An aspartate on one of its helices, with a valine and an isoleucine nearby, marks the binding site on this target, a DUF6547 family protein from Verrucomicrobiota. The binder is a nanobody. All structures and outcomes here are computed, and none is measured.

Target: MSTPLQLYKKLLDGLVSIRTDVLGMWIRDRGWPELPENQKFNELLAQLTPEQREVVADIAAQARDGGIHDALVHLHDQICIDGLRLVQNGIELPVEPFDTQLYWDWTARCLGADWPDEQPQTTHLDGNSTRHEQMVDAVPKD

Starting nanobody: QVQLVESGGGLVQAEGSLRLSCLVSGDYLIFNTMGWYRQAPGKQREFVARINFFGGIYYADSVRGRFTISKDNSKKTLYLQMGSLQPEDTAVYYCRLYGKRGYWGQGTQVTVSS

Co-folded model of the target and the binder:
């Protein structure tokens, strides 16, 4: 029987895992499948250098990740403000189990950060232990 | 520390316009997703508008076509241009920054008289 926290972790890690680079592979190497509706894409790719294809592939990956992030921002607001709850097999998933936002936790996992409760026990922190985060409360962008 | 300070609220006649501003200060990256919420007396806080990192915009149905959200990253300011205001738009309007935690401003009162 999975705990509420385990269900939360599995949900977010599942959303990390659906990020595939199939489109990036097409842009960098193979092109789109050869169908009439795809001809315009392959004609553009034929005009691009490998360096330019790499940039376009990176743009596509950013757009995909941005879309997932925006969906999680929306879902988070429905949970925290509008009262939506996620329930799996009668078990309600926790809301902000780490005092962080849903989209933030997903982004941290995309970047390879460990879950906070799966890290080695740290030494006891002083009275401002959480304030080390005051410098960086946002995802690095721009 | 991140602080959000709203301004631009006030009393306005129906069909009037107001422009709200939200100045963001503190140690943060200013290109996060940001938005506006409002809370009328006796009601729950409700979504008004959101602008994401890439400039994508989402509005509540009740304000679509009348309100415009924008941001100026160089001034660290989020805006809400409110047009065709009606008495039901009367509320405290709150700025929100979508960071590691959810940050809220203190709110600015908008009152639309009939």
């Amino acid at each position: 029987m999975s705990t509420p926290l385990q269900l939360y972790k599995k949900l977010l890690d599942g959303l990390v895992s659906i990020r595939t680079d199939v489109l990036g592979m097409w842009i960098r190497d193979r092109g789109w499948p050869e169908l009439p509706e795809n001809q315009k894409f392959n004609e553009l790719l034929a005009q691009l250098t490998p360096e330019q294809r790499e940039v376009v592939a990176d743009i596509a990956a950013q757009a995909r990740d941005g879309g997932i992030h925006d969906a999680l921002v929306h879902l988070h607001d429905q949970i925290c403000i509008d009262g939506l709850r996620l329930v799996q097999n009668g078990i309600e998933l926790p809301v902000e189990p780490f005092d962080t936002q849903l989209y933030w936790d997903w982004t941290a996992r995309c970047l390879g950060a460990d879950w906070p409760d799966e890290q080695p026990q740290t030494t006891h922190l002083d009275g401002n232990s959480t304030r080390h985060e005051q410098m960086v409360d946002a995802v690095p962008k721009d | 520390q991140v602080q959000l300070v709203e301004s631009g609220g006030g009393l306005v006649q129906a069909e009037g316009s107001l422009r709200l501003s939200c100045l963001v200060s503190g140690d943060y990256l200013i290109f996060n997703t940001m938005g506006w919420y409002r809370q009328a007396p006796g009601k729950q806080r409700e979504f008004v508008a959101r602008i994401n990192f890439f400039g994508g915009i989402y509005y509540a149905d009740s304000v679509r076509g009348r309100f415009t959200i924008s941001k100026d990253n160089s001034k660290k300011t989020l805006y809400l241009q409110m047009g065709s205001l009606q008495p039901e738009d009367t509320a405290v309007y709150y700025c929100r920054l979508y960071g590691k935690r959810g940050y809220w401003g203190q709110g600015t009162q908008v009152t639309v008289s009939s």

Numbering runs sequentially along each chain, without an antibody scheme. At the start, the target's Asp77 forms salt bridges with the binder's Arg50 and Arg96 and hydrogen bonds with its Tyr37 and Tyr98. All mutations are in the binder, and each variant is compared with the template, the best design so far.

## Position 103

What follows from changing Tyr103 to Glu in CDR3?

The mutation is predicted to be neutral. Neither side chain keeps a steady contact with the target, which may be why a new negative charge matters so little. The template keeps its tyrosine.

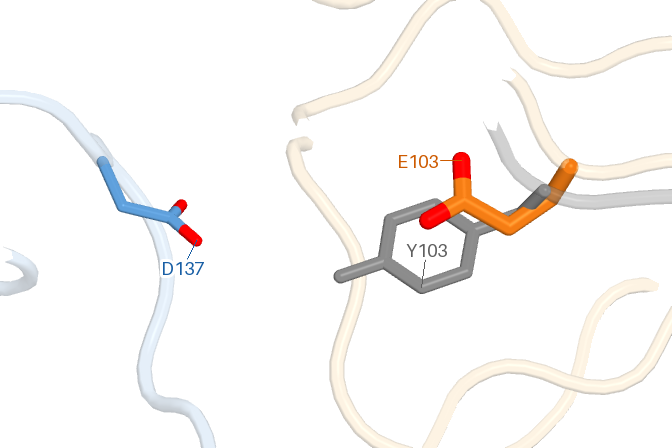
Tyr103 to Glu beside the target's Asp137, with the old side chain gray, the new one orange and the target blue. These views use one predicted model apiece and draw its polar contacts as dashes; the text counts only contacts that most of the models share.

## Positions 96 and 103

How does Arg96 to Tyr with Tyr103 to Lys, both in CDR3, compare?

It scores far below the template. Arg96 pairs with the target's Asp77, position 103 has no steady partner, and the variant cannot be placed reliably on the target. Since position 103 tolerates glutamate, losing the arginine's charge is the likelier cause, though neither mutation is tested alone.

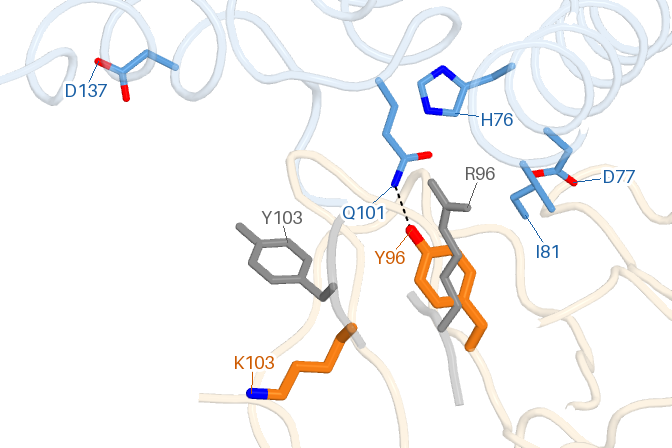
Arg96 to Tyr and Tyr103 to Lys, with the target's His76, Asp77 and Ile81.

## Positions 31 and 101

What about Phe31 to Asn in CDR1 with Arg101 to Lys in CDR3?

This variant comes out ahead in the prediction and becomes the template. Lys101 keeps the arginine's hydrogen bond to the backbone of the target's Asp99. Phe31 only grazed the target's Lys141, Asn31 has no steady contact, and the binder's Phe53 also leaves Lys141. These contacts do not explain the gain.

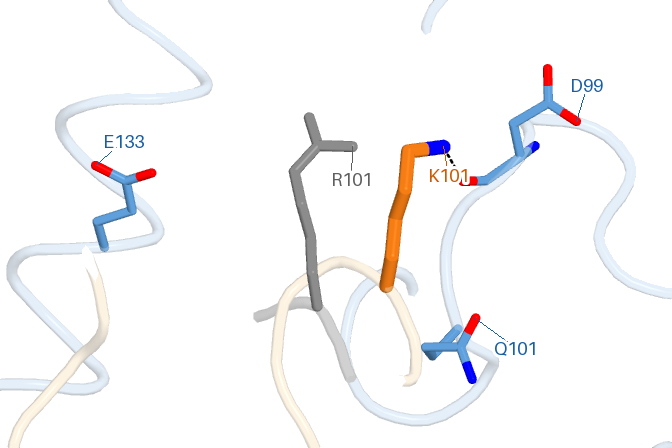
Arg101 to Lys, with the target's Asp99, Gln101 and Glu133.

## Position 50

How does Arg50 to Ile in CDR2 fare?

It is predicted to be strongly deleterious. Arg50 lies against the target's Val73 and forms a salt bridge with Asp77, whereas the isoleucine variant has no dependable binding mode. Isoleucine could suit a valine neighbor, but it probably lacks the reach and charge needed beside the aspartate.

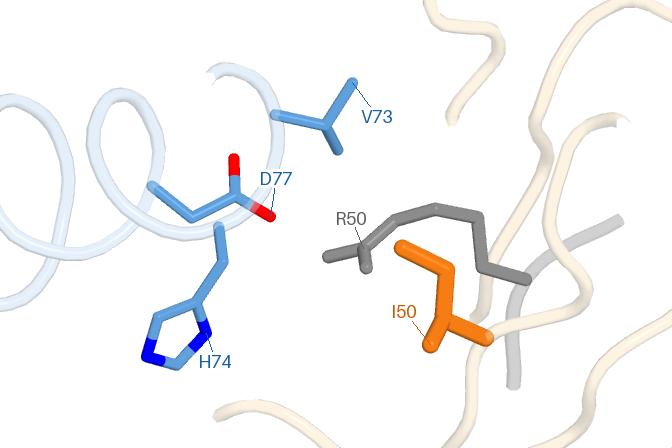
Arg50 to Ile, with the target's Val73, His74 and Asp77.

## Position 58

What is the effect of Tyr58 to Phe in CDR2?

The variant scores about level with the template. Tyr58 hydrogen bonds to the target's Asp70, while phenylalanine, lacking the hydroxyl, only brushes it. That bond seems to add little in this design, and Tyr58 stays.

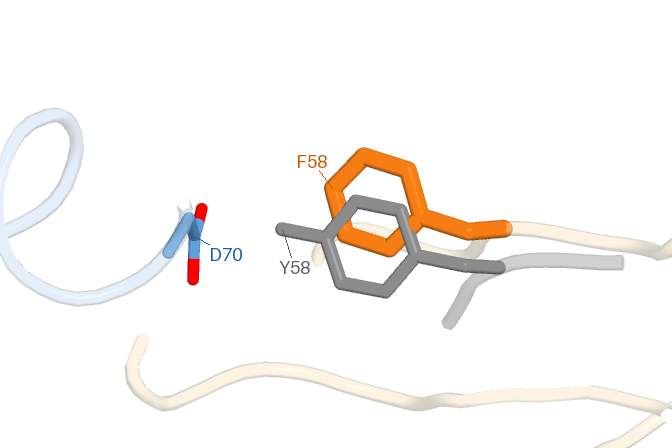
Tyr58 to Phe, with the target's Asp70.

## Positions 52 and 98

Where does Asn52 to Phe in CDR2 with Tyr98 to Trp in CDR3 land?

It falls far behind in the prediction, with no trustworthy placement. In the template, Asn52 touches and hydrogen bonds to the target's Asp70. Tyr98 sits against the target's Val73, Asp77 and Tyr103 and hydrogen bonds to Asp77. Both replacements are bulkier and alter hydrogen bonding, so either could be responsible.

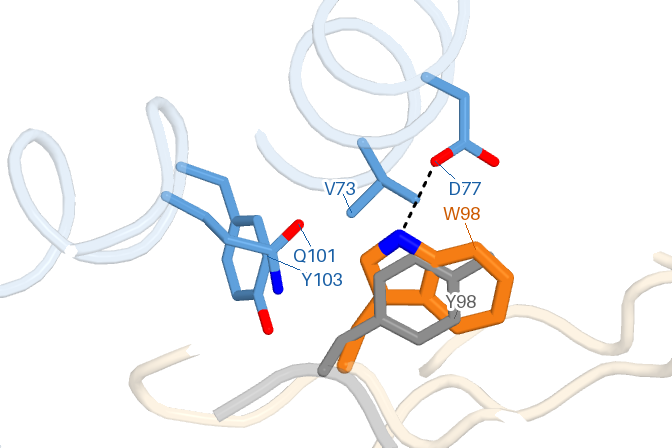
Tyr98 to Trp, with the target's Val73, Asp77 and Tyr103.

## Position 52

What does Asn52 to Ser do on its own?

It is predicted to be beneficial, and Ser52 enters the template. Serine keeps the hydrogen bond to the target's Asp70 without pressing against it as asparagine did. The binder's Tyr58 now rests against Asp70, and its Phe54 reaches the target's His69. A smaller polar side chain may let CDR2 settle closer to the helix.

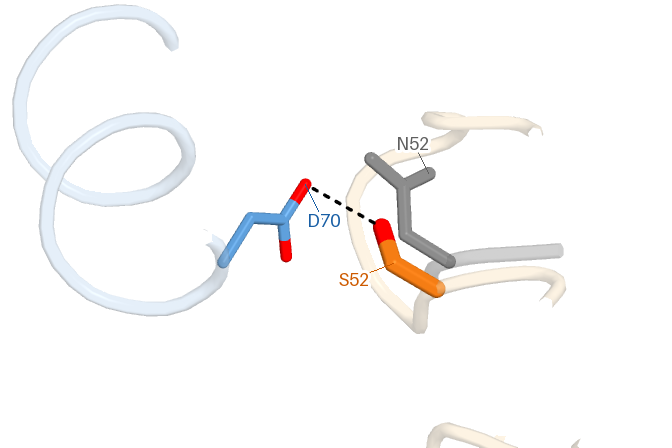
Asn52 to Ser, with the target's Asp70.

## Positions 31 and 100

How does Asn31 to Tyr with Lys100 to Arg in CDR3 turn out?

The pair scores below the template. Asn31 skims the target's Asp137, and Tyr31 finds no steady partner. Like lysine, Arg100 lies against the target's Thr100 and Trp104 and makes a backbone-to-backbone hydrogen bond with Gln101. So little changes that the contacts leave the decline unexplained.

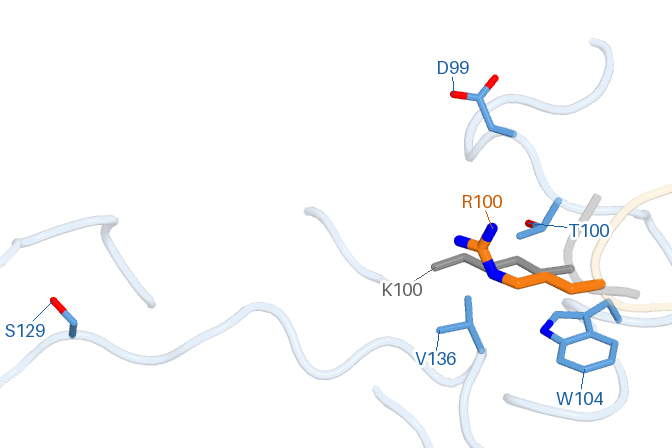
Lys100 to Arg, with the target's Asp99, Thr100 and Trp104.

## Positions 50 and 100

What comes of Arg50 to Ser with Lys100 to Asn?

The variant scores far below the template and has no credible modelled complex. Serine cannot reproduce the salt bridge to the target's Asp77, and asparagine offers less length to lay along its Thr100 and Trp104. Given the isoleucine result, losing Arg50 may be enough, so the effect of Asn100 remains unknown.

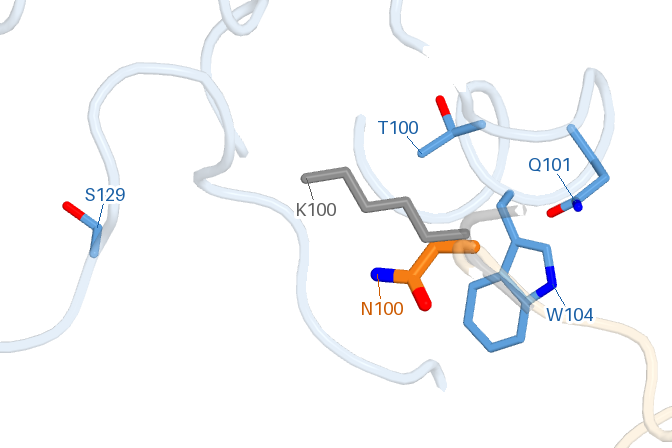
Lys100 to Asn, with the target's Thr100, Gln101 and Trp104.

## Positions 58 and 100

And Tyr58 to Arg with Lys100 to Ile?

Together they are predicted to be highly deleterious, leaving the binder's position uncertain. Tyr58 now both touches and hydrogen bonds to the target's Asp70. Arginine could pair with that acid in principle, but it lacks the ring, and branched isoleucine may fit poorly where lysine meets the target's Trp104. The two effects cannot be separated.

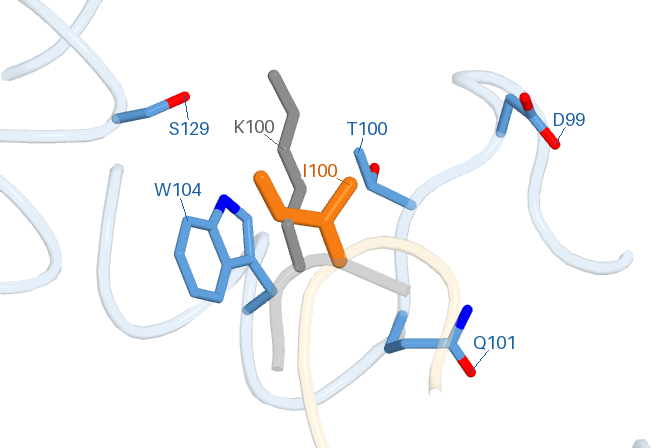
Lys100 to Ile, laid onto the earlier design's pose, with the target's Thr100, Gln101 and Trp104.

## Positions 31, 98 and 102

What happens with Asn31 to Trp, Tyr98 to Lys and Gly102 to Asn?

This combination comes out far behind in the prediction and yields no reliable arrangement. Asn31 and Gly102 lie at the margins, lightly touching the target's Asp137 and Gln101 respectively. Tyr98 is central, and lysine could complement the target's Asp77 but offers no ring to its Val73 and Tyr103. That loss is a plausible cause, though the other mutations may contribute.

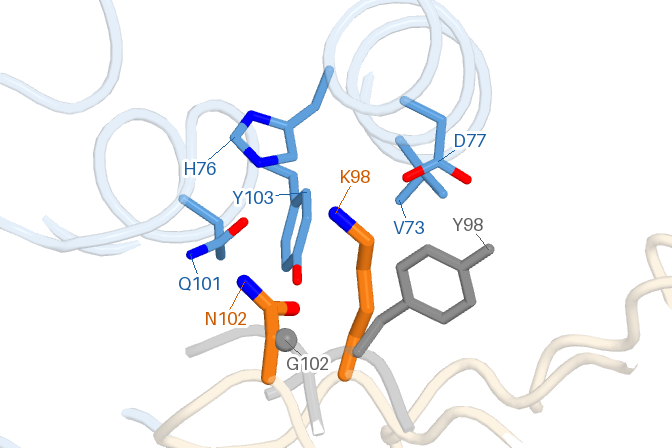
Tyr98 to Lys and Gly102 to Asn, laid onto the earlier design's pose, with the target's Val73, Asp77, Gln101 and Tyr103.

## Position 102

How does Gly102 to Ala in CDR3 compare?

It scores below the template. Both residues just brush the target's Gln101, but the binder shifts, and its Arg96 gains a hydrogen bond to Gln101. Glycine may allow a loop shape that alanine disfavors, and the added bond does not appear to compensate.

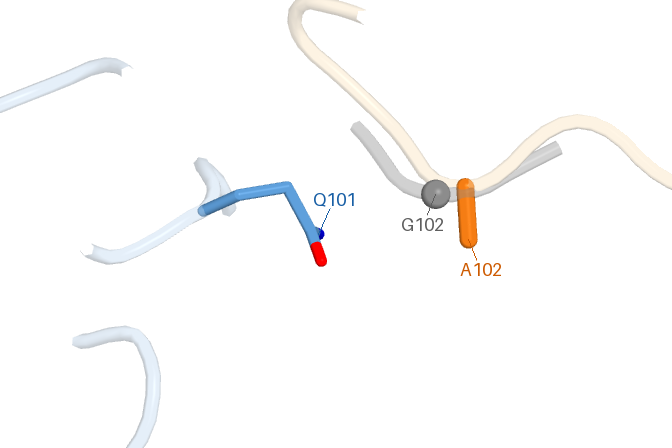
Gly102 to Ala, with the target's Gln101.

## Positions 50 and 100 again

What is the result of Arg50 to Phe with Lys100 to Leu?

The prediction puts it far behind, without a convincing placement. Hydrophobic side chains might suit the target's Val73 and Trp104, which Arg50 and Lys100 respectively touch, but phenylalanine cannot form a salt bridge with Asp77. All the replacements tried at position 50 remove its charge, a likely common cause.

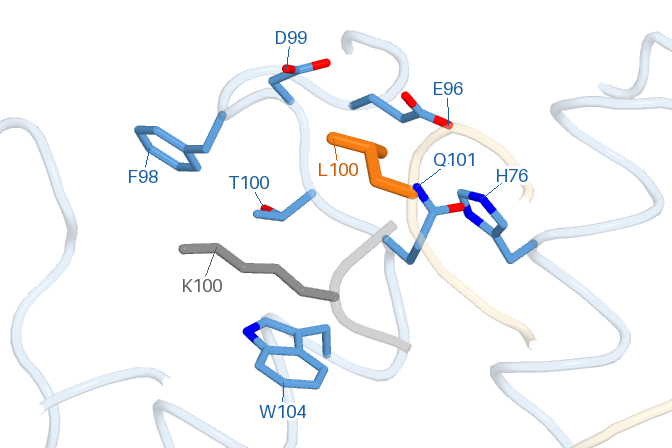
Lys100 to Leu, laid onto the earlier design's pose, with the target's Thr100, Gln101 and Trp104.

## Positions 30, 53 and 54

How do Ile30 to Arg in CDR1 and Phe53 to Leu and Phe54 to Tyr in CDR2 fare together?

The variant scores above the template and replaces it. Position 30 has no steady contact either way. Phe53 had come to lie against the target's Val136, Asp137 and Val139, whereas Leu53 only grazes Lys141. Tyr54 keeps the phenylalanine's contacts with the target's Gly66 and His69. The contacts do not account for the gain, and no single mutation can be credited.

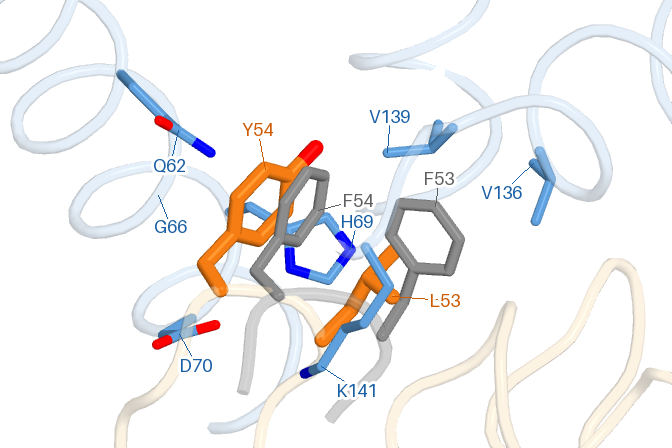
Phe54 to Tyr and Phe53 to Leu, with the target's Gly66, His69, Val136, Val139 and Lys141.

## Positions 31, 54 and 98

What follows from Asn31 to Phe, Tyr54 to Phe and Tyr98 to Ser?

The set is predicted to be strongly deleterious. Phe31 rests on the target's Val139 and Pro140, where asparagine only skimmed Val139, and Phe54 still meets Gly66 and His69. Ser98 makes a backbone hydrogen bond to the target's Tyr103 but loses the ring's packing and the bond to Asp77. The binder's Gly99 gains a backbone hydrogen bond to the target's Gln101, while Lys101 trades its bond to the target's Asp99 for simple contact. Losing Tyr98 probably costs most, though it is not isolated.

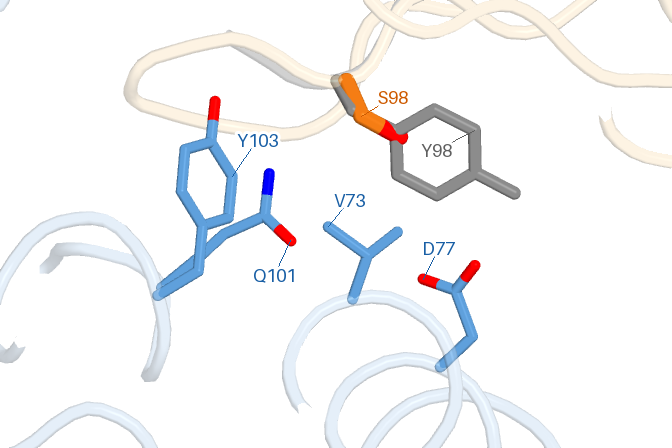
Tyr98 to Ser, with the target's Val73, Asp77, Gln101 and Tyr103.

## What the predictions favor

The best design carries Arg30, Asn31, Ser52, Leu53, Tyr54 and Lys101. It scores far above the start, with a moderately confident predicted interface.

Final nanobody: QVQLVESGGGLVQAEGSLRLSCLVSGDYLRNNTMGWYRQAPGKQREFVARISLYGGIYYADSVRGRFTISKDNSKKTLYLQMGSLQPEDTAVYYCRLYGKKGYWGQGTQVTVSS

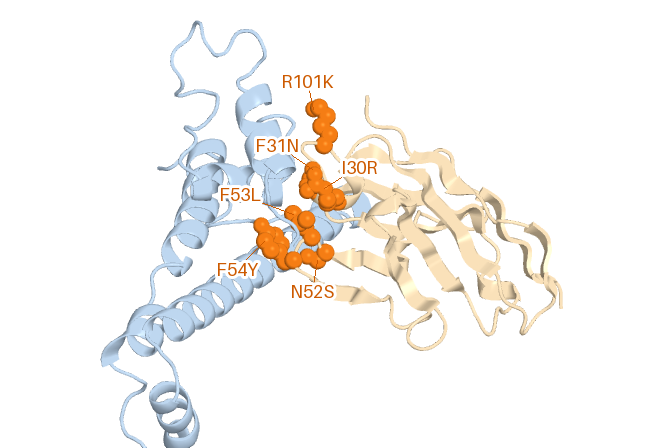
The final complex, with the target pale blue, the binder pale orange and side chains that differ from the start as orange spheres.

The predictions favor surrounding the target's Asp77 with positive charges and hydroxyls, supplied by the binder's Arg50, Arg96, Tyr37 and Tyr98. The evidence is most direct for Arg50, while Arg96 and Tyr98 change only alongside other residues. The binder's framework Tyr37 and Trp104, both untested, cover the target's Ile81.

Along the same helix, a small hydrogen bonder at binder position 52 suits the target's Asp70, and aromatic rings fit at 54 and 58. In CDR3, the favored design has Gly99 and long basic side chains at 100 and 101, meeting the target from Asp99 to Trp104 partly through backbone hydrogen bonds. Lys100 is the safest choice, though no variant isolates it, and glycine is preferred to alanine at 102.

The predictions argue against removing charge beside Asp77, replacing Tyr98, or counting on extra peripheral contacts to make up for a weakened center.